Student: The target is phosphoribosyl-ATP pyrophosphatase from Hydrogenovibrio crunogenus, an enzyme of histidine biosynthesis. The binder is an antibody Fv with a heavy chain (HC) and a light chain (LC).
Target sequence: MSNDILLQLDKILDARKTESPETSYVASLYEKGLDKILKKVGEEATETVMAAKDAEYTQNNDNLVYEVADLWFHTLILLSHQGLSSTDITNELQKRFGLSGHEEKANRSKNDA
Starting binder sequence, HC then LC: VH: QVQLVQSGAEVKKPGSSVKVSCKASGGSIISRYVSWVRQAPGQGLEWMGWIHGVYESDNYAQKFQGRVIITADESSNTAYMELNSLKSEDTAVYYCAKGPGSSSSSGGGSGPYHMAIWGQGTMVTVSS VL: DIVLTQTPLSLPVSLGDQASISCRSSQSLLNSDGKTYLHWYLQKPGQSPKLLIYKVSNRFSGVPDRFSGSGSGTDFTLKISRVEAEDLGVYFCSQFSESLTITFGAGTKLELK

Computed backbone of the complex, before any changes:
């Protein structure tokens, strides 16, 4: 059994699609649609930049961790809204990390076939 | 500046329920953890539970498990605490408290780890 | 639940005195992330509690430098180097555990002799 929080979040976010927008924040984002979700992603990215700069003064990265977690969460909501999950992202990164330049080129040619 | 304003004092009979509201201004009620803490007359502080509206997660002190319901509503920017099956021992001032905003000079996370912003308190008196 | 024991429960002082308040926990407050979520609050008469110190030793915004926190594991101390009239009230320690619960100490009343 995986203890991967990203997999758990995928299940949670999928389950929120059937909840009431009046009682669920995530369901309300799905109801409001793509533009609202994208706005939240941009806001959290901006908050992440500001938190990183603030840490230079405070010498404390706690708020940076918080804002990056919020950014990840909202990108997972975006993926779920589009019918994707965290596994689509980790699979893509695994291919890029585990492949050499010429191996990646060869695999890309196969997919295009 | 983030502020929390709570609903007014209430007098209740044993066995009934109370629902206290906590409205945020200058910031979002769901963007940080919100805790409810009570203080019986002449006594110390007692944590009841927390909610995070974005992650839709909550946790309750074991003493209140099954009797307390904490919710947060984005559209009204208000958190609520409902305490059921009231007893005279529930007579207390009830506070909501929230983590700091994103621009806090503390640099700490806004989780349940610290309560930086407090409401004014709501007196709930339970008597027959 | 983690129990926090504060001593003394009442601390009579003269203005200008140094004051020291102890908070002892029933088990170590060192979390698996290497952090200790032990906080100090001051409640002045007729007011809501106010955060003074977070995560053992960090002063919250606007808190004078005469306040300092220290400790580790199970033993923690709040010190006031020169007590002023505005410092009178009840001091509470609080903790956040890995069980995601919060508890408070019983409080220490700092009062004039």
């Amino acid at each position: 059994m995986s203890n991967d929080i990203l997999l758990q979040l995928d299940k949670i976010l999928d389950a929120r699609k059937t909840e009431s927008p009046e009682t669920s924040y995530v369901a309300s984002l799905y109801e409001k649609g793509l533009d609202k979700i994208l706005k939240k992603v941009g806001e959290e990215a901006t908050e992440t930049v500001m938190a990183a700069k603030d840490a230079e003064y405070t010498q404390n990265n706690d708020n940076l961790v918080y804002e990056v977690a919020d950014l990840w969460f909202h990108t997972l909501i975006l993926l779920s809204h589009q019918g994707l999950s965290s596994t689509d992202i980790t699979n893509e990164l695994q291919k890029r990390f585990g492949l050499s330049g010429h191996e990646e080129k060869a695999n890309r040619s196969k997919n295009d076939a | 500046q983030v502020q929390l304003v709570q609903s007014g004092a209430e007098v209740k009979k044993p066995g009934s329920s109370v629902k206290v509201s906590c409205k945020a201004s200058g910031g979002s009620i769901i963007s940080r953890y919100v805790s409810w803490v009570r203080q019986a007359p002449g006594q110390g502080l007692e944590w009841m539970g927390w909610i995070h509206g974005v992650y839709e997660s909550d946790n309750y002190a074991q003493k209140f498990q099954g009797r307390v319901i904490i919710t947060a509503d984005e559209s009204s920017n208000t958190a609520y605490m409902e305490l059921n099956s009231l007893k005279s021992e529930d007579t207390a001032v009830y506070y909501c408290a929230k983590g700091p905003g994103s621009s806090s000079s503390s640099g700490g996370g806004s989780g349940p780890y610290h309560m930086a912003i407090w409401g004014q308190g709501t007196m709930v008196t339970v008597s027959s | 639940d983690i129990v926090l024991t504060q001593t003394p429960l009442s601390l009579p002082v003269s203005l200008g005195d140094q004051a020291s308040i102890s908070c002892r926990s029933s088990q170590s407050l060192l979390n698996s992330d290497g952090k200790t979520y032990l906080h100090w609050y001051l409640q002045k008469p007729g007011q809501s509690p106010k955060l003074l110190i977070y995560k053992v030793s960090n002063r919250f915004s606007g808190v004078p430098d005469r306040f300092s926190g220290s400790g580790s594991g199970t033993d923690f101390t709040l010190k006031i180097s020169r007590v002023e009239a505005e410092d009178l009230g009840v001091y509470f320690c609080s903790q956040f555990s890995e069980s995601l619960t919060i508890t408070f100490g019983a409080g220490t009343k700092l009062e004039l002799k």
Where does the binder sit, and how far can I trust the picture?

Tutor: Structures and outcomes alike are computed here, not measured, so whether any design really binds is unknown. Residues are numbered sequentially along each chain. The modelled site is mostly helical, with acidic residues (E47, D54, D62, E67, D70) and aromatic ones (Y25, Y66, F73). HC R32 pairs with the target's E67 and also contacts Y66, while HC Y55 hydrogen-bonds to D70 and lies against F73. HC E56 pairs with R16, and LC K35 and K55 both pair with D62. This design is the first baseline, and each round is judged against the current one.

Student: Round one joins three mutations: S to G at position 102 and S to R at position 110, both in CDR-H3, and Y to W at position 54 in the LC framework. Do they improve or worsen binding to the target?

Tutor: Neither; the prediction is neutral, and the baseline stays. HC S102 hydrogen-bonds to the target's E47, and G102 has no side chain to do so. LC W54 rests more firmly on N60 than Y54 does, while HC R110 finds no steady partner, like S110 before it. The small loss and small gain may offset each other, though the round can't separate them.

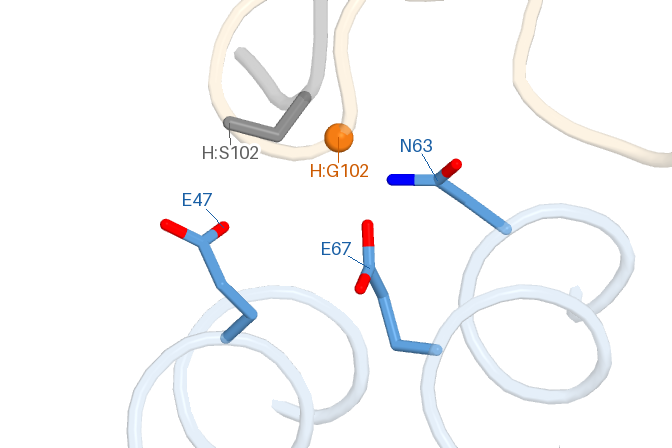
HC S to G at position 102, near the target's E47, N63 and E67, with the old side chain gray, the new one orange and the target's residues blue. Dashes in these pictures mark polar contacts in a single prediction; some don't hold up in repeat predictions, and the text doesn't count them.

Student: Round two has S to V at position 31 in CDR-H1, S to Q at position 105 in CDR-H3, and K to L at position 55 in CDR-L2. What consequence do they have for binding?

Tutor: Binding is predicted to become weaker, so the baseline stays. HC V31 keeps the hydrogen bond to the target's Y66, because the backbone makes it. HC Q105 only grazes D54. LC K55 has a salt bridge with D62 that L55, being uncharged, can't form, and HC E56 also loses its packing on Y25. The lost charge pair is a likely contributor, but three mutations share the result.

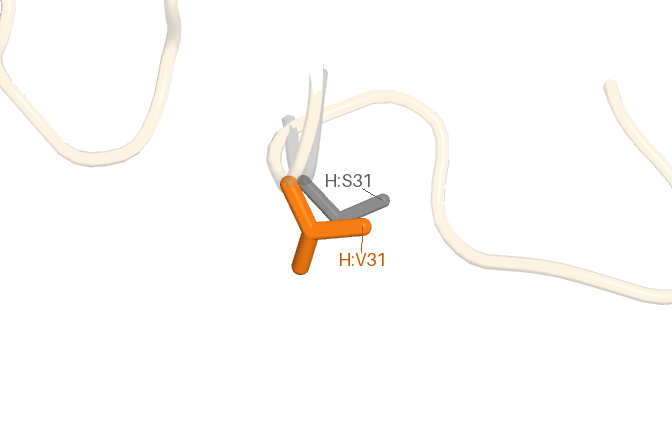
HC S to V at position 31, with no target residue close enough to be drawn.

Student: Round three is a single mutation in CDR-H3, G to F at position 107. Will it let the binder engage the target more strongly?

Tutor: No, about as strongly, by prediction; the baseline stays. G107 only grazes the target's T58, and F107 has no steady contact at all. A large aromatic side chain probably adds little where it finds no surface to cover.

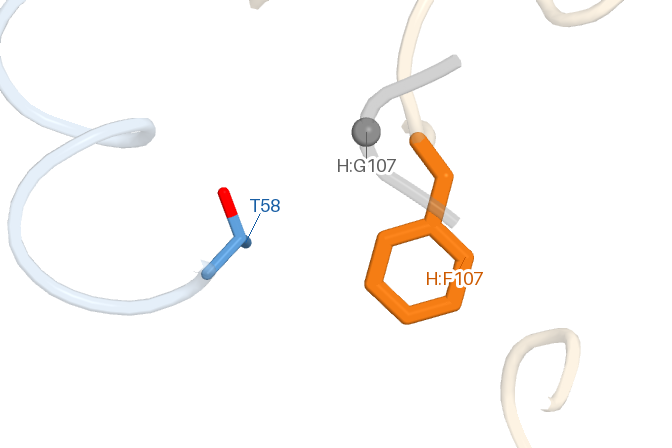
HC G to F at position 107, with the target's T58.

Student: In round four, CDR-H2 takes G to R at position 53 and V to T at position 54, and CDR-L2 takes K to R at position 55. Does this variant show enhanced affinity over the baseline?

Tutor: No, the predicted affinity is much diminished, and the baseline stays. Yet most contacts survive: HC T54 still touches the target's Y25 and F73, as V54 does, and LC R55 keeps the salt bridge with D62. HC R53 gains packing on Y25, where G53 had only a light touch. The binder does shift in the model, and HC E74 lets go of Y25. These contacts don't explain so large a drop.

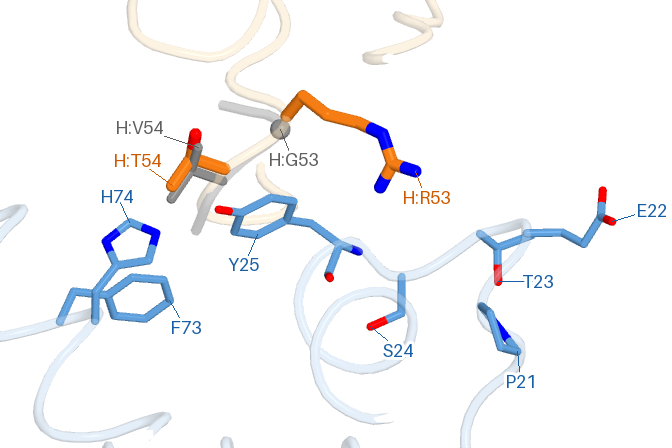
HC G to R at position 53 and V to T at position 54, near the target's P21, E22, T23, S24, Y25, F73 and H74.

Student: Round five changes only CDR-H1, with R to L at position 32. Does that leave the binder better or worse than the baseline?

Tutor: Worse, by prediction, so the baseline stays. R32 pairs with the target's E67 and both packs on and hydrogen-bonds to Y66; L32 has no steady contact. The binder shifts, and HC H52 loses its hydrogen bond to Y66. Leucine has no charge to offer E67, which probably accounts for part of the loss.

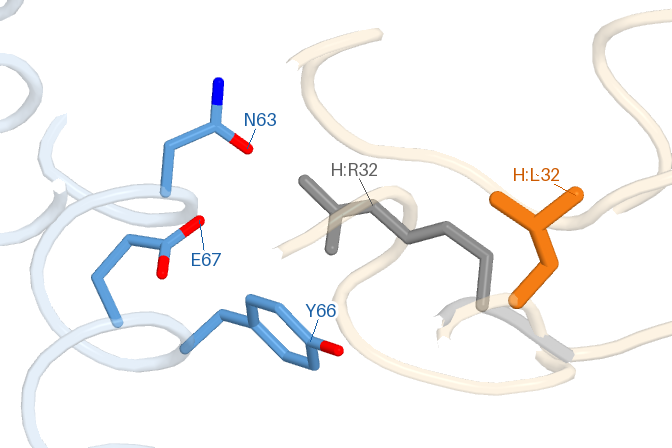
HC R to L at position 32, with the target's N63, Y66 and E67.

Student: Round six combines E to L at position 56 in CDR-H2 with S to T at position 106 and G to H at position 109 in CDR-H3. What do they do to the interaction?

Tutor: They are predicted to loosen it, and the baseline stays. HC E56 has a salt bridge with the target's R16 and hydrogen bonds to S24 and to the backbone of Y25 and V26. L56 keeps only packing on R16 and S24. HC H109 gains hydrogen bonds to N60 and N63, and T106 touches nothing steadily. Losing E56's polar contacts probably outweighs those gains, though the mutations came together.

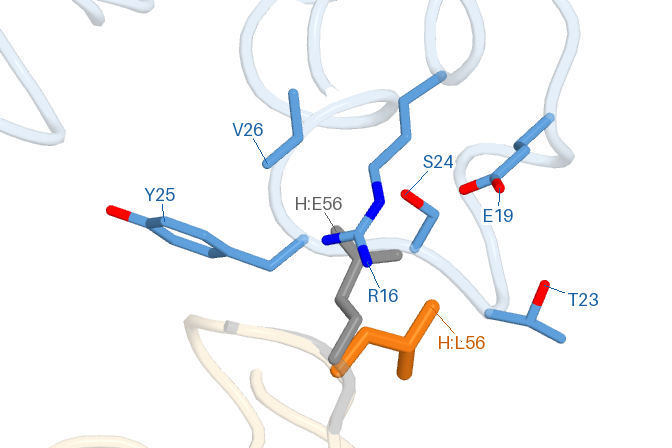
HC E to L at position 56, among the target's R16, E19, T23, S24, Y25 and V26.

Student: Round seven is Y to S at position 55 in CDR-H2, alone. Does it improve or worsen binding?

Tutor: It worsens it, by prediction; the baseline stays. Y55 hydrogen-bonds to the target's D70 and packs on F73, whereas S55 merely brushes R16 and F73. HC P112 and LC K35 gain packing on D62, but that doesn't rescue the design. Serine is probably too small to replace the aromatic ring.

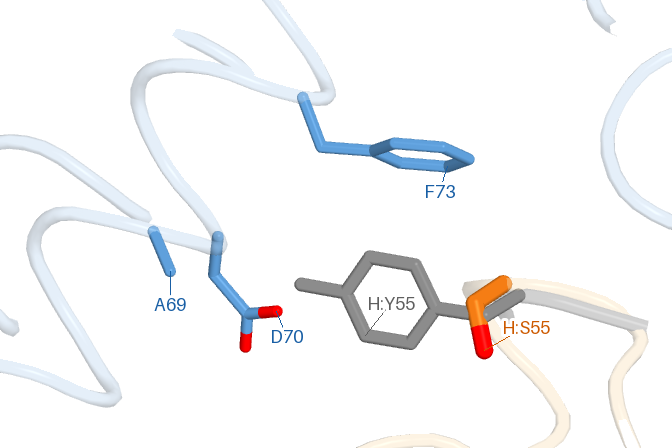
HC Y to S at position 55, with the target's A69, D70 and F73.

Student: In round eight, CDR-H3 takes S to T at position 103 and S to Y at position 110, and the LC framework takes Y to T at position 54. What is the consequence for binding?

Tutor: Binding is predicted to become stronger, so all three mutations carry forward into a new baseline. The direct contacts are modest: HC T103 grazes the target's E47 and D54, and HC Y110 grazes N60, where neither serine had a steady contact. LC T54 gives up a light touch on N60, and HC E56 loses packing on Y25. The contacts don't clearly explain the gain, and no single mutation can claim it.

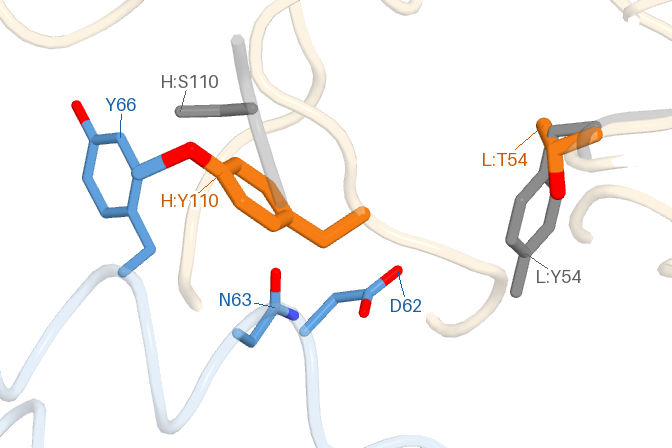
HC S to Y at position 110 and LC Y to T at position 54, with the old binder laid onto the new pose near the target's D62, N63 and Y66.

Student: Round nine puts tyrosine at three HC positions: R to Y at 32 in CDR-H1, and H to Y at 52 and V to Y at 54 in CDR-H2. Will the binder engage the target more strongly?

Tutor: No, far less strongly, by prediction; the baseline stays. In that baseline, R32 pairs with the target's E67 and packs on Y66, H52 hydrogen-bonds to Y66, and V54 packs on Y25 and F73. The model is too uncertain about where the variant sits for its new contacts to be read. Losing the positive charge opposite E67 may contribute, but the three can't be separated.

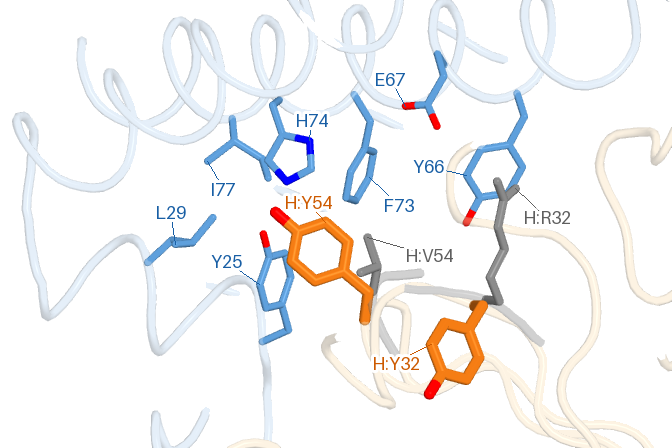
HC R to Y at position 32 and V to Y at position 54, laid onto the earlier design's pose, with the target's Y25, L29, Y66, E67, F73, H74 and I77.

Student: Round ten returns to position 55 in CDR-H2, now Y to H on its own. Does it show enhanced affinity over the baseline?

Tutor: No, the predicted affinity is much diminished, and the baseline stays. H55 only grazes the target's Y66 and D70, losing Y55's hydrogen bond to D70 and its packing on F73. HC R32 gains a hydrogen bond to N63, but HC S104 loses its own to D54. Histidine's smaller ring probably can't cover F73 as tyrosine does.

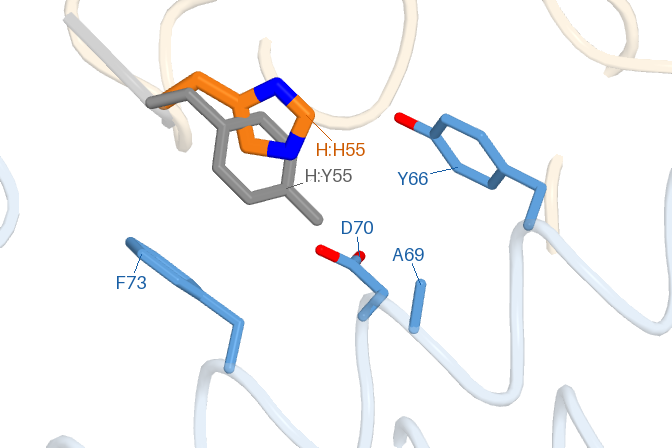
HC Y to H at position 55, with the target's Y66, A69, D70 and F73.

Student: Round eleven has R to P at position 32 in CDR-H1, with S to R at position 104 and Y to M at position 110 in CDR-H3. Is the binder left better or worse than the baseline?

Tutor: Worse, by prediction, so the baseline stays. HC P32 has no steady contact, giving up the salt bridge with the target's E67. HC R104 swaps hydrogen bonds to D54 for a salt bridge with it, and packs on M50. HC M110 packs on D62 and N63. But the binder shifts, and HC S31, H52 and S102 all lose hydrogen bonds. Removing R32's charge is a plausible cause, though not an isolated one.

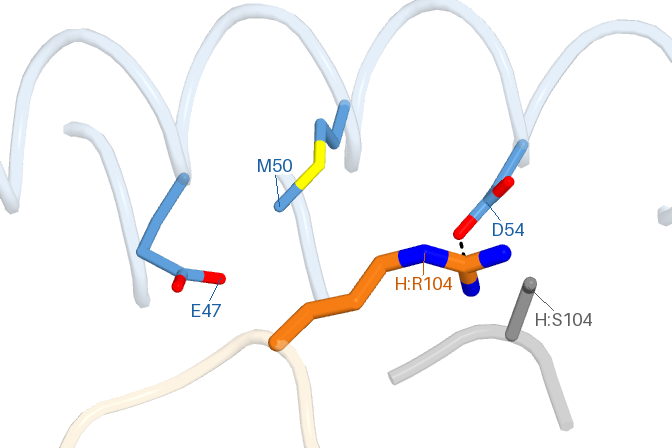
HC S to R at position 104, with the old binder laid onto the new pose near the target's E47, M50 and D54.

Student: Round twelve is V to T at position 54 in CDR-H2, with Y to S at both 110 and 113 in CDR-H3. What happens to the interaction?

Tutor: It loosens, by prediction, and the baseline stays. HC T54 still packs on the target's Y25 and F73. HC S110 trades Y110's light touch on N60 for one on D62, and position 113 has no steady contact before or after. HC R32 gains a hydrogen bond to N63 while HC S102 loses one to E47. Nothing here clearly explains the drop.

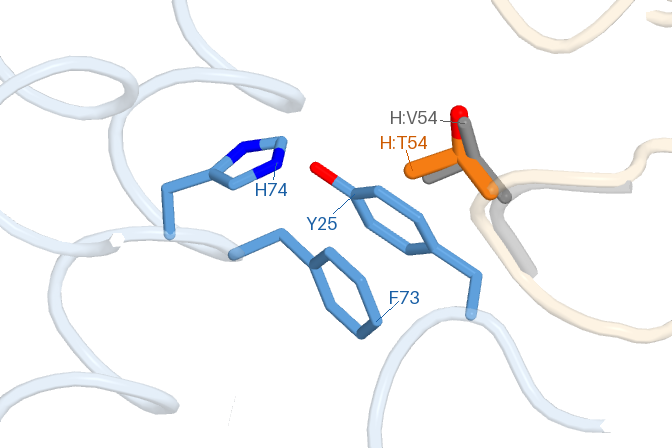
HC V to T at position 54, with the target's Y25, F73 and H74.

Student: Round thirteen joins I to L at position 30 and S to D at position 31, both in CDR-H1, to Y to S at position 55 in CDR-H2. Does that leave the binder better or worse than the baseline?

Tutor: Much worse, by prediction; the baseline stays. HC L30 packs on the target's Y25 just as I30 does. HC D31 loses the backbone hydrogen bond to Y66 and sits near E67 and D70, all negatively charged. HC S55 still packs on F73 but loses the hydrogen bond to D70. Repulsion at D31 may add to the loss of Y55, which was already predicted to be costly alone in round seven.

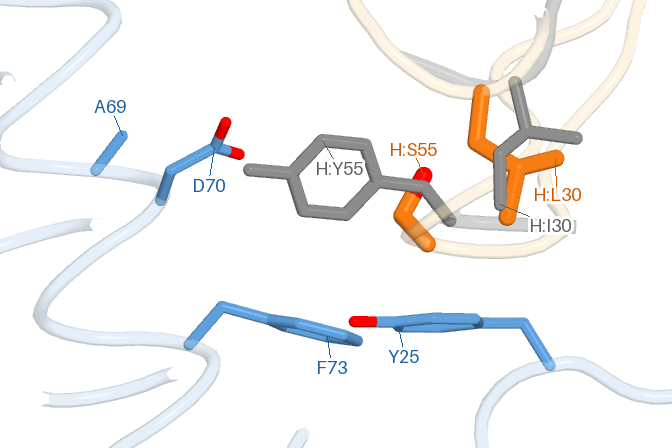
HC I to L at position 30 and Y to S at position 55, with the target's Y25, A69, D70 and F73.

Student: Round fourteen is S to R at position 104 in CDR-H3, this time alone. What consequence does it have for binding?

Tutor: Binding is predicted to become stronger, and R104 joins the baseline. S104 hydrogen-bonds to the target's D54; R104 forms a salt bridge with it and packs on M50. Nearby, HC T103 now packs on D54, Y110 packs on T58, and G109 gains a backbone hydrogen bond to N63, while HC S102 loses its bond to E47. Arginine's positive charge and longer reach probably suit this acidic patch.

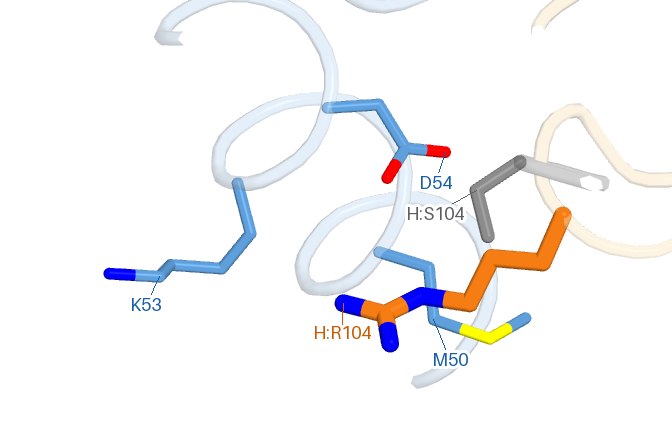
HC S to R at position 104, with the target's M50, K53 and D54.

Student: So which design ends up best overall?

Tutor: The one from round fourteen, predicted to bind better than the start. It carries T103, R104 and Y110 in the HC and T54 in the LC, and its modelled interface is only moderately certain.
Final binder sequence, HC then LC: VH: QVQLVQSGAEVKKPGSSVKVSCKASGGSIISRYVSWVRQAPGQGLEWMGWIHGVYESDNYAQKFQGRVIITADESSNTAYMELNSLKSEDTAVYYCAKGPGSTRSSGGGYGPYHMAIWGQGTMVTVSS VL: DIVLTQTPLSLPVSLGDQASISCRSSQSLLNSDGKTYLHWYLQKPGQSPKLLITKVSNRFSGVPDRFSGSGSGTDFTLKISRVEAEDLGVYFCSQFSESLTITFGAGTKLELK

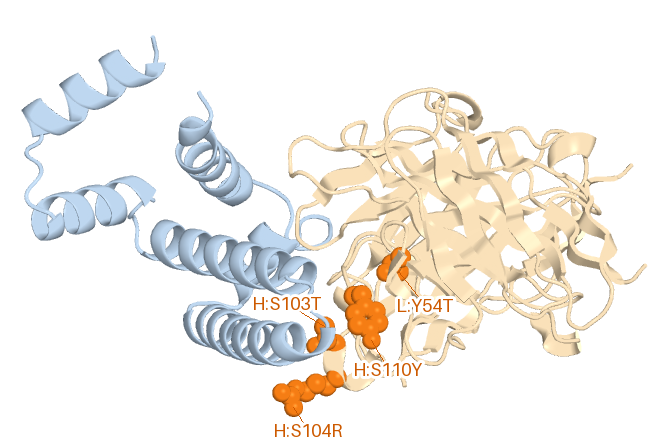
The whole final complex, target pale blue and binder pale orange, with the side chains that differ from the start as orange spheres.

Student: What does this target want from a binder, then?

Tutor: The predictions favor positive charge against its acidic helices. HC 32 wants arginine facing E67: leucine alone is predicted to be worse, and tyrosine and proline appear only in losing combinations. HC 104 also favors arginine, facing D54. In the LC, K35 and K55 both pair with D62. Losing the charge at 55 coincides with a predicted drop in binding, but arginine there also sits in a losing set, so lysine is the safer choice.

HC 55 wants tyrosine, which reaches both D70 and F73; serine and histidine each lose on their own. HC 56 favors glutamate, for R16 and the polar groups around S24, though its replacement was only tried in company. Valine at HC 54 suits Y25 and F73, but the evidence against threonine and tyrosine is also mixed with other changes.

At HC 110, tyrosine belongs to the winning set, arginine to a neutral one, and serine and methionine to losing ones, so that preference is tentative. What the predictions advise against is giving up the charge at HC 32, shrinking HC Y55, or placing negative charge at HC 31, near E67 and D70, though that last warning comes from a combined round. Bulk that finds no partner, like F107, seems to earn nothing.